# Refining a minibinder against a HEPN domain-containing protein

The target is a HEPN domain-containing protein, or possibly one domain of it: MPTRADFQQLADVRAAEAAALIAAGLWDGAYYLAGYAVECALKACIAKMTVAEEFPDKERAYKAFTHDIEQLVKLAQLKDVRDDDAKADPEFRDNWNLVKGWAEDSRYARWTDLQARAILSAVTDPAHGVLPWIKRLW

The starting design is a 79-residue minibinder: DAEAEAIVDRALEALGGSGAVDNLLVILDRADASSPPTPLKGADEQQARFVLVALRSLSAERRASLKAAAERKRREQQQ

This is the structural model for those sequences.
Amino acid sequence: MPTRADFQQLADVRAAEAAALIAAGLWDGAYYLAGYAVECALKACIAKMTVAEEFPDKERAYKAFTHDIEQLVKLAQLKDVRDDDAKADPEFRDNWNLVKGWAEDSRYARWTDLQARAILSAVTDPAHGVLPWIKRLW
Amino acid sequence: DAEAEAIVDRALEALGGSGAVDNLLVILDRADASSPPTPLKGADEQQARFVLVALRSLSAERRASLKAAAERKRREQQQ
Repeated sequence: MPTRADFQQLADVRAAEAAALIAAGLWDGAYYLAGYAVECALKACIAKMTVAEEFPDKERAYKAFTHDIEQLVKLAQLKDVRDDDAKADPEFRDNWNLVKGWAEDSRYARWTDLQARAILSAVTDPAHGVLPWIKRLW
Repeated sequence: DAEAEAIVDRALEALGGSGAVDNLLVILDRADASSPPTPLKGADEQQARFVLVALRSLSAERRASLKAAAERKRREQQQ
């Protein structure tokens, strides 16, 4: 079973891969991996909540095998703090609203450079990005 | 300059509709100032969000070039 540390490493690797794909002009892959980095980071938070810091067992993990970012936020018990921080920071709010739309259409759609750059920025921006925020809690 | 025109064209395509230039100018102002939102006329909310976040990630110099290009396009449409 992946550990909290495994998911933390995966989140960093996926974000770095997404940035590399942006540099290569590969927008579809960049868009997908940027959102997947957030999914991994949230799974690290969920793993933190167990005794062994391992991802929940299969029966308890059915909800956590989702690609729905908003469901993962709820399972990690981060919704209230995220919503409070979003009220205080409109850029963080906009970034989260963009990221939570990932997953429903990301692997079946074509993405433009504008969309890929937007989601990578929403994920990685040091001041208002979703991933740096999660890293302070994971 | 030609790059600025291309970015404006891509953003207008994403926003769509007859009000796309006006909406782009509103979004550029939001990206510079994080001001309270002026309602967008006829824009797809998700596409407007992509444009806003993308423009926010650009330098202020690049955004100024995009604003100048969008203003030129608005003037042309009023001819």

The site on the target is mostly helical. Target residues Y31, L98, W111, L114 and A118 offer a largely nonpolar surface, accompanied by polar N97 and Q115, acidic E91, D94 and D113, and basic R93 and R117. The binder meets this site mainly through helix 3, with a further contact from helix 1.

All structures and binding effects described here are computed, not measured. Each variant is made by editing the template, the best binder so far, and is compared with it.

## 1. Q47I

Binder Q47, in helix 3, hydrogen-bonds to target Q115. With isoleucine in its place, predicted affinity falls sharply. I47 makes no lasting contact, and binder F50 loses its packing against target W111. The glutamine may both supply a polar link and help seat the nearby ring.

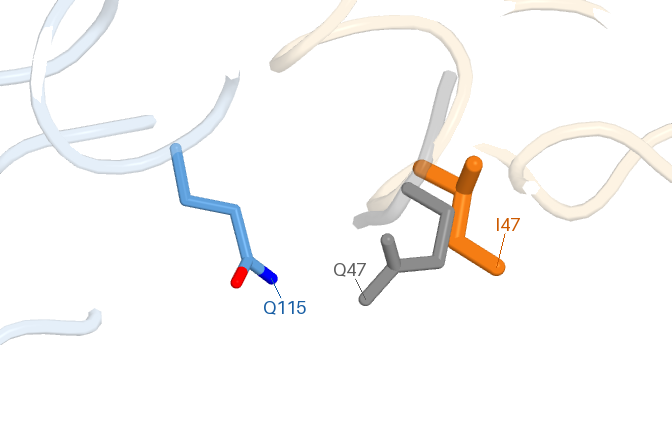
Q47I beside target Q115, with the old side chain in gray, the new one in orange and the target in blue. These views use one predicted model apiece and draw its polar contacts as dashes; the text goes by what most predictions agree on, which may be fewer bonds.

## 2. F50N

Binder F50, also in helix 3, lies against target Y31, L98, W111, Q115 and A118. F50N is predicted to be strongly deleterious, and no reliable binding arrangement emerges. A small polar amide probably cannot cover the nonpolar surface that the ring occupies.

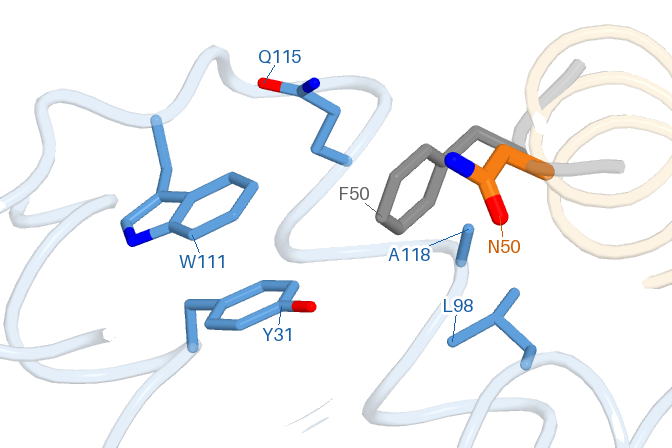
F50N among target Y31, L98, W111, Q115 and A118.

## 3. F50N+R56E

The same replacement of the F50 ring is paired with a charge reversal at binder R56, which forms salt bridges from helix 3 to target E91 and D94. This variant ranks far lower, and its placement on the target is uncertain. Glutamate could repel the acids, but F50N alone is enough for a large predicted loss.

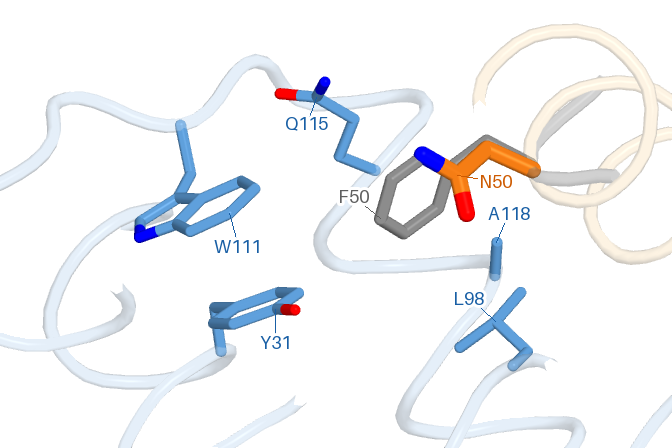
F50N with target Y31, L98, W111, Q115 and A118, the variant superimposed on the template's pose.

## 4. F50Q

Glutamine replaces the binder ring that reaches target Y31 and W111. The variant is expected to be a weaker binder. Q50 keeps contact with target L98 and Q115 only, and binder Q47 loses its hydrogen bond. Being longer than asparagine, glutamine may preserve enough packing to explain its milder penalty.

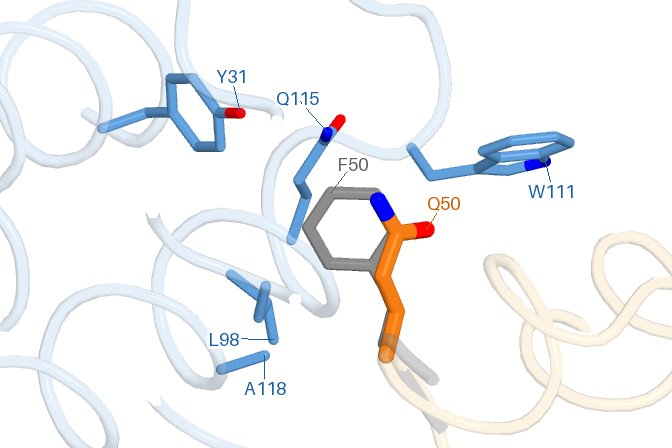
F50Q shown with target Y31, L98, W111, Q115 and A118.

## 5. R49W

Binder R49 rests against target N97 and L98 from helix 3. Predicted affinity is much lower with tryptophan, and the complex cannot be modelled with confidence. A broad, rigid indole may fit poorly where a flexible chain can adapt.

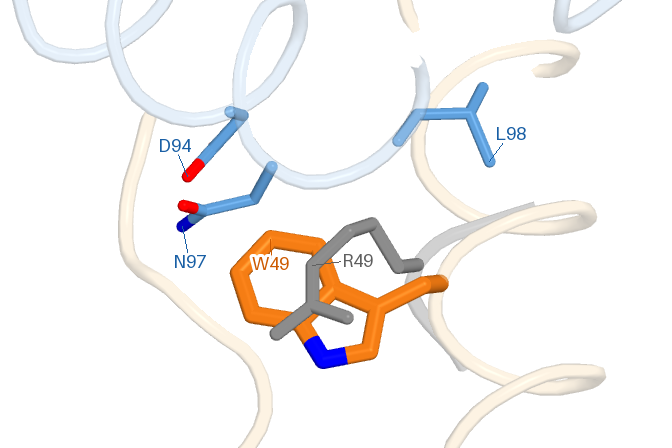
R49W near target D94, N97 and L98.

## 6. Q47H

Histidine offers a different polar group in place of the binder amide that bonds to target Q115. The edit is predicted to be deleterious. H47 finds no stable partner, and binder F50 again loses target W111. Polarity alone seems insufficient, so glutamine's reach and geometry probably matter.

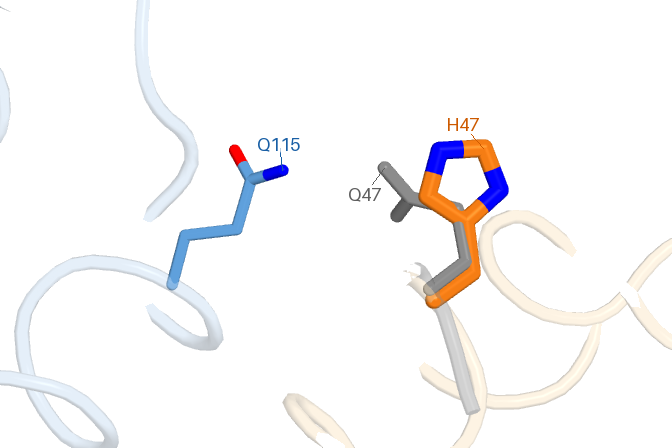
Q47H next to target Q115.

## 7. F50V+V51D

Valine shortens binder F50, which spans target Y31, L98 and W111, while aspartate replaces V51, which touches target L114. Predicted affinity falls steeply, and the binder has no well-defined position. Lost ring packing and a charge beside a leucine could both contribute.

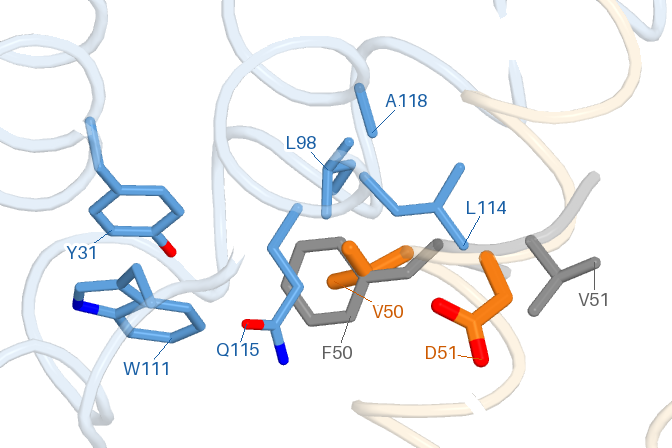
F50V+V51D with target Y31, L98, W111, L114, Q115 and A118.

## 8. F50T+R56Y

Threonine replaces the binder's F50 on the nonpolar patch, and tyrosine replaces R56 opposite target E91 and D94. The result is expected to be a much weaker binder. No dependable model of the complex forms, plausibly because ring packing and charge pairing are removed together.

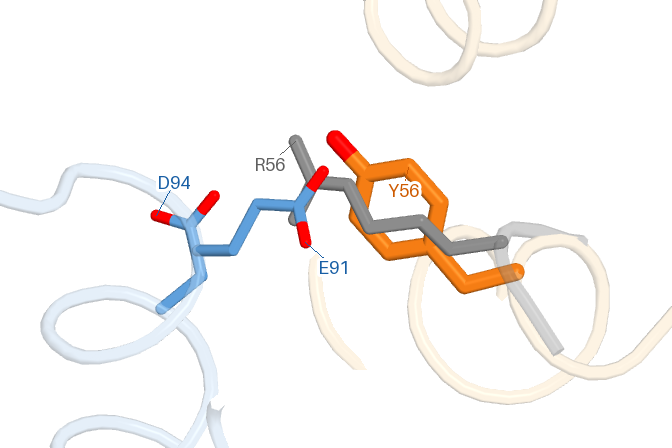
R56Y with target E91 and D94, the variant overlaid on the template's pose.

## 9. R10Y+A54M

Binder R10, in helix 1, forms a salt bridge with target D113, and binder A54, in helix 3, touches target L114 and A118. The double edit ranks far lower, with an unresolved binding mode. Tyrosine cannot keep the salt bridge and methionine adds bulk, but their effects cannot be separated.

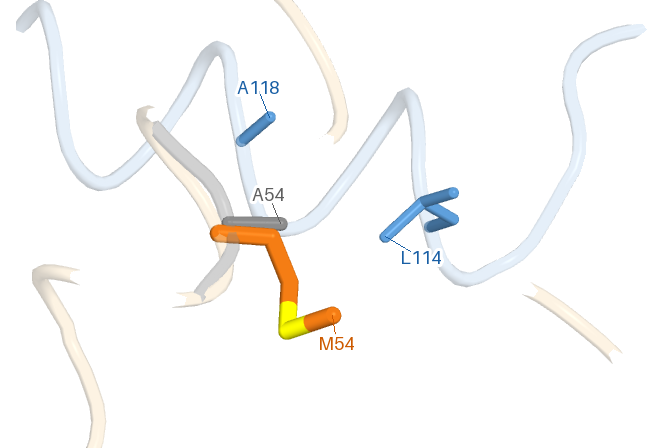
A54M beside target L114 and A118.

## 10. R56Q

This edit keeps binder position 56 polar but removes the charge that pairs with target E91 and D94. Predicted affinity is far lower, and the binder cannot be placed reliably. As the only change, it suggests that arginine's pairing with this acidic patch is an important anchor.

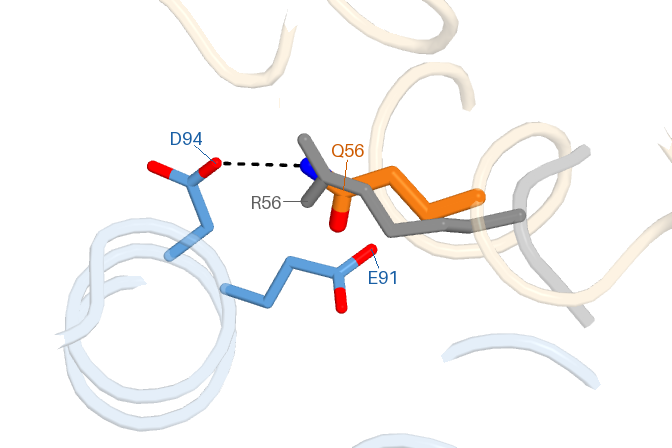
R56Q opposite target E91 and D94.

## 11. A11L+F50Y

Binder A11, in helix 1, only grazes target L114. It becomes leucine, while the F50 ring beside target Y31 gains a hydroxyl. Predicted affinity falls.

L11 now packs against target L114, and Y50 hydrogen-bonds to target Y31 but loses W111 and A118. Binder Q47 also loses its hydrogen bond, and binder A54 its contact with target A118. The new interactions may come at the cost of shifting helix 3, though either edit could be responsible.

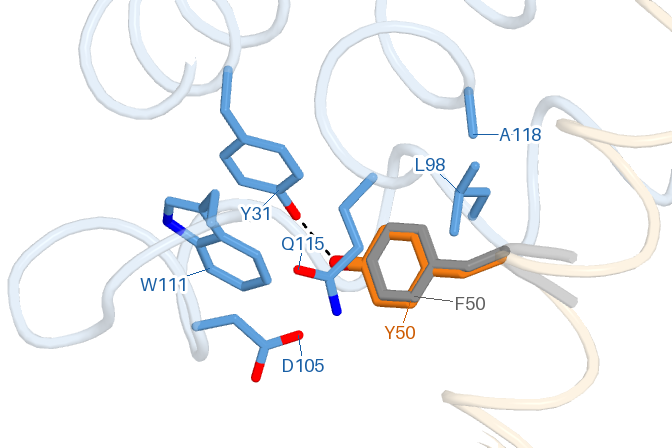
F50Y among target Y31, L98, D105, W111, Q115 and A118.

## 12. R10E+F50L

The binder charge facing target D113 is reversed, and leucine replaces the ring on the nonpolar patch. This variant ranks lower.

E10 packs along target T112, D113 and L114 and hydrogen-bonds to T112 and the L114 backbone, but brings its negative charge close to D113. L50 touches target L114, Q115 and A118, leaving Y31, L98 and W111. Binder R49 and V53 gain contact with target D94, while binder Q47 loses its hydrogen bond. Repulsion, lost aromatic packing or both probably outweigh the gains.

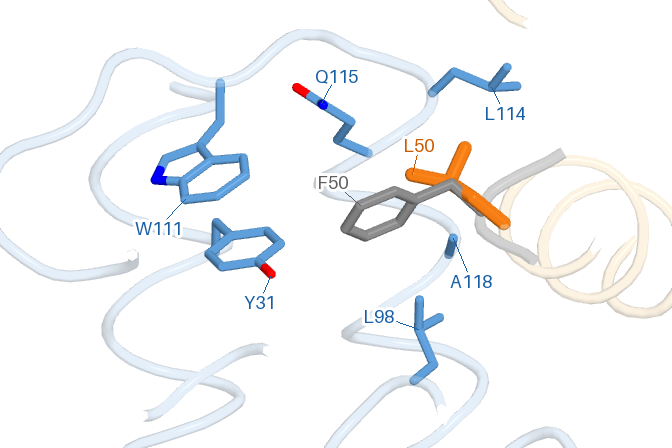
F50L with target Y31, L98, W111, L114, Q115 and A118.

## 13. F50S+V51K

Serine and lysine replace the binder side chains that cover target L98, W111 and L114, among others. The pair is predicted to be highly deleterious, and no convincing docked arrangement results. Polar and charged groups probably suit this greasy surface poorly. The starting design remains the template.

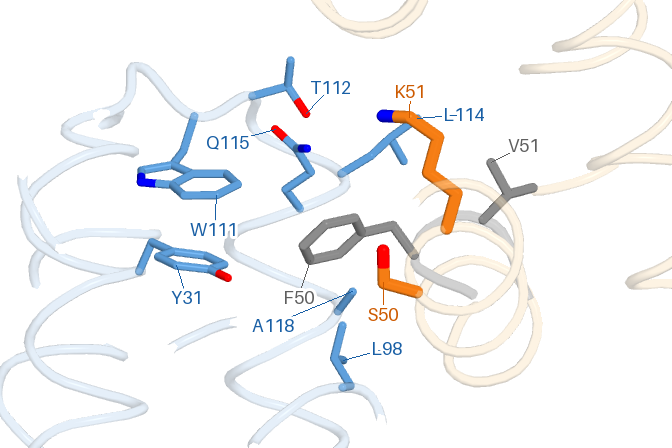
F50S+V51K with target Y31, L98, W111, T112, L114, Q115 and A118.

## 14. A54Y

The methyl group of binder A54 touches target L114 and A118. With tyrosine there, predicted affinity rises. Y54 keeps those contacts and also reaches target R117, suggesting that alanine leaves usable surface uncovered. A54Y enters the template.

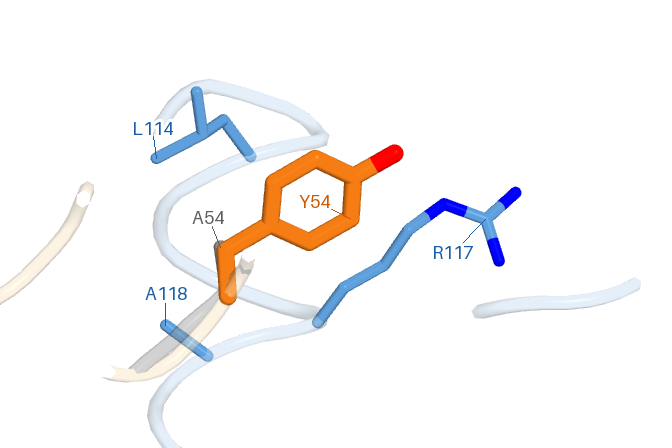
A54Y beside target L114, R117 and A118.

## 15. R49E+R56K

In this template, binder R49 lies against target N97 and L98, while binder R56 touches target E91 and forms a salt bridge with D94. The variant is expected to be a far weaker binder.

E49 scarcely reaches its former partners. K56 keeps the bridge to target D94 but sits near the like charge of R93, and binder V53 gains contact with D94. Lost packing at position 49 and a less suitably placed charge at 56 are both plausible causes.

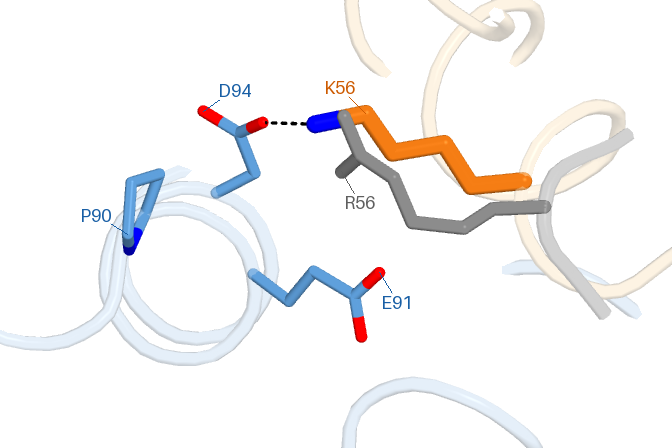
R56K near target P90, E91 and D94.

## 16. A14L+P36A

Neither binder A14, in helix 1, nor P36, in a loop, makes a persistent target contact. Predicted affinity is higher after the edits. L14 packs against target L114 and Q115, while A36 still has no steady partner. The added packing is the likelier cause, although removing proline may also alter the loop. Both edits are carried forward.

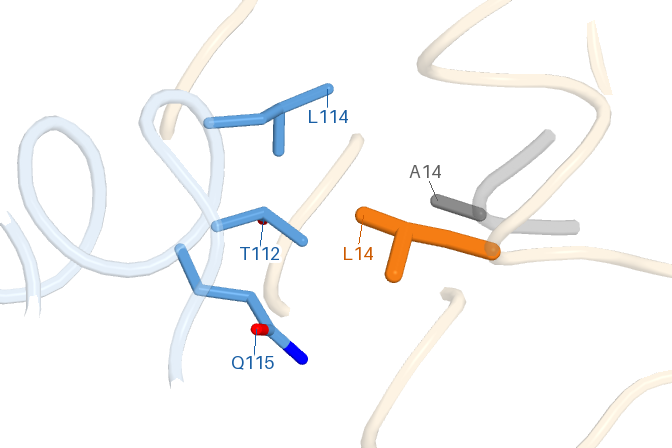
A14L with target T112, L114 and Q115.

## 17. A6R+P37F

Binder A6, in helix 1, and P37, in the loop, likewise lack regular contact with the target. Together these edits are predicted to be beneficial, and both join the template.

R6 makes no stable contact, but the backbone of F37 hydrogen-bonds to target D94. Binder R56 regains its salt bridge with target E91, and binder R10 shifts its packing from target D113 to T112 and L114. Replacing proline frees a backbone NH and may let the loop settle differently, though neither edit is tested alone.

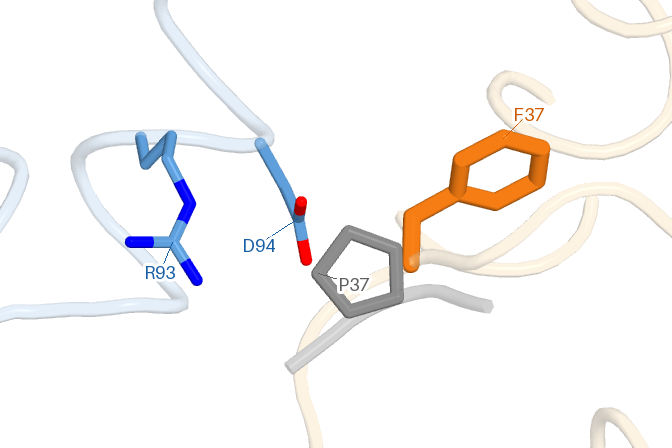
P37F beside target R93 and D94.

## 18. S35V

Binder S35, in the loop, only brushes target D94. Valine is predicted to be neutral. Its contact is just as marginal, which probably explains the indifference, and the template keeps serine.

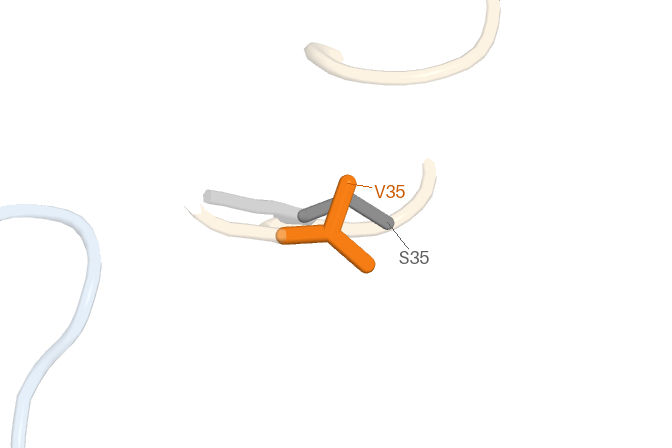
S35V, with no target residue near enough to be drawn.

## 19. R49L+Y54L

Leucines replace binder R49, against target N97 and L98, and binder Y54, against target L114, R117 and A118. Predicted affinity is essentially unchanged, so neither edit is kept.

Both leucines retain those partners, and L49 adds target D94. Binder F37 gains a backbone hydrogen bond to target R93, while binder R56 gains packing against target D94 but loses its bridge to E91. Leucine may provide adequate packing at both positions, although opposing effects could also cancel.

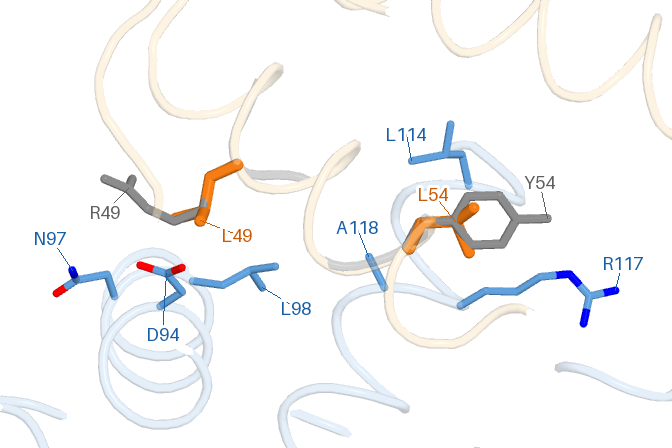
R49L+Y54L with target D94, N97, L98, L114, R117 and A118.

## The final design

The best design is variant 17, which carries A6R+A14L+P36A+P37F+A54Y. Its modelled interface is confident, and its predicted affinity is far higher than that of the starting design.

Final sequence: DAEAERIVDRALELLGGSGAVDNLLVILDRADASSAFTPLKGADEQQARFVLVYLRSLSAERRASLKAAAERKRREQQQ

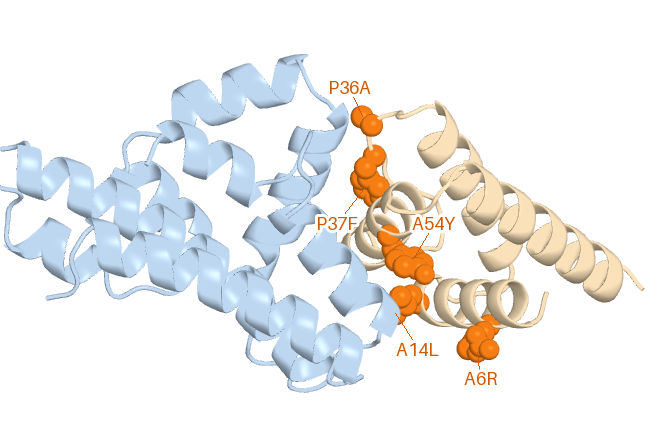
The whole final complex, with the target in pale blue, the binder in pale orange and side chains that differ from the start as orange spheres.

## What this target wants from a binder

The predictions favor a nonpolar face on binder helix 3, supported by specific polar contacts. Phenylalanine at 50 covers target Y31, L98, W111 and Q115, with binder V51 and V53 packing nearby. Glutamine at 47 hydrogen-bonds to target Q115, and arginine at 56 pairs with target E91 and D94. Binder R10 pairs with target D113, though its contribution is never isolated.

Predicted gains come from extending this core. Tyrosine at binder position 54 reaches target R117, and leucine may serve as well. Leucine at 14, against target L114 and Q115, and a loop backbone able to bond with target D94 also appear favorable, each on the evidence of paired edits. Binder position 49 seems to need a chain that lies along target N97 and L98, as arginine and leucine do.

The predictions argue against replacing binder F50, especially with small or polar residues, exchanging Q47, removing the charge of R56, or placing tryptophan at 49. Charges at 51 and acids at 10 or 49 also look unfavorable, although they appear only alongside other edits.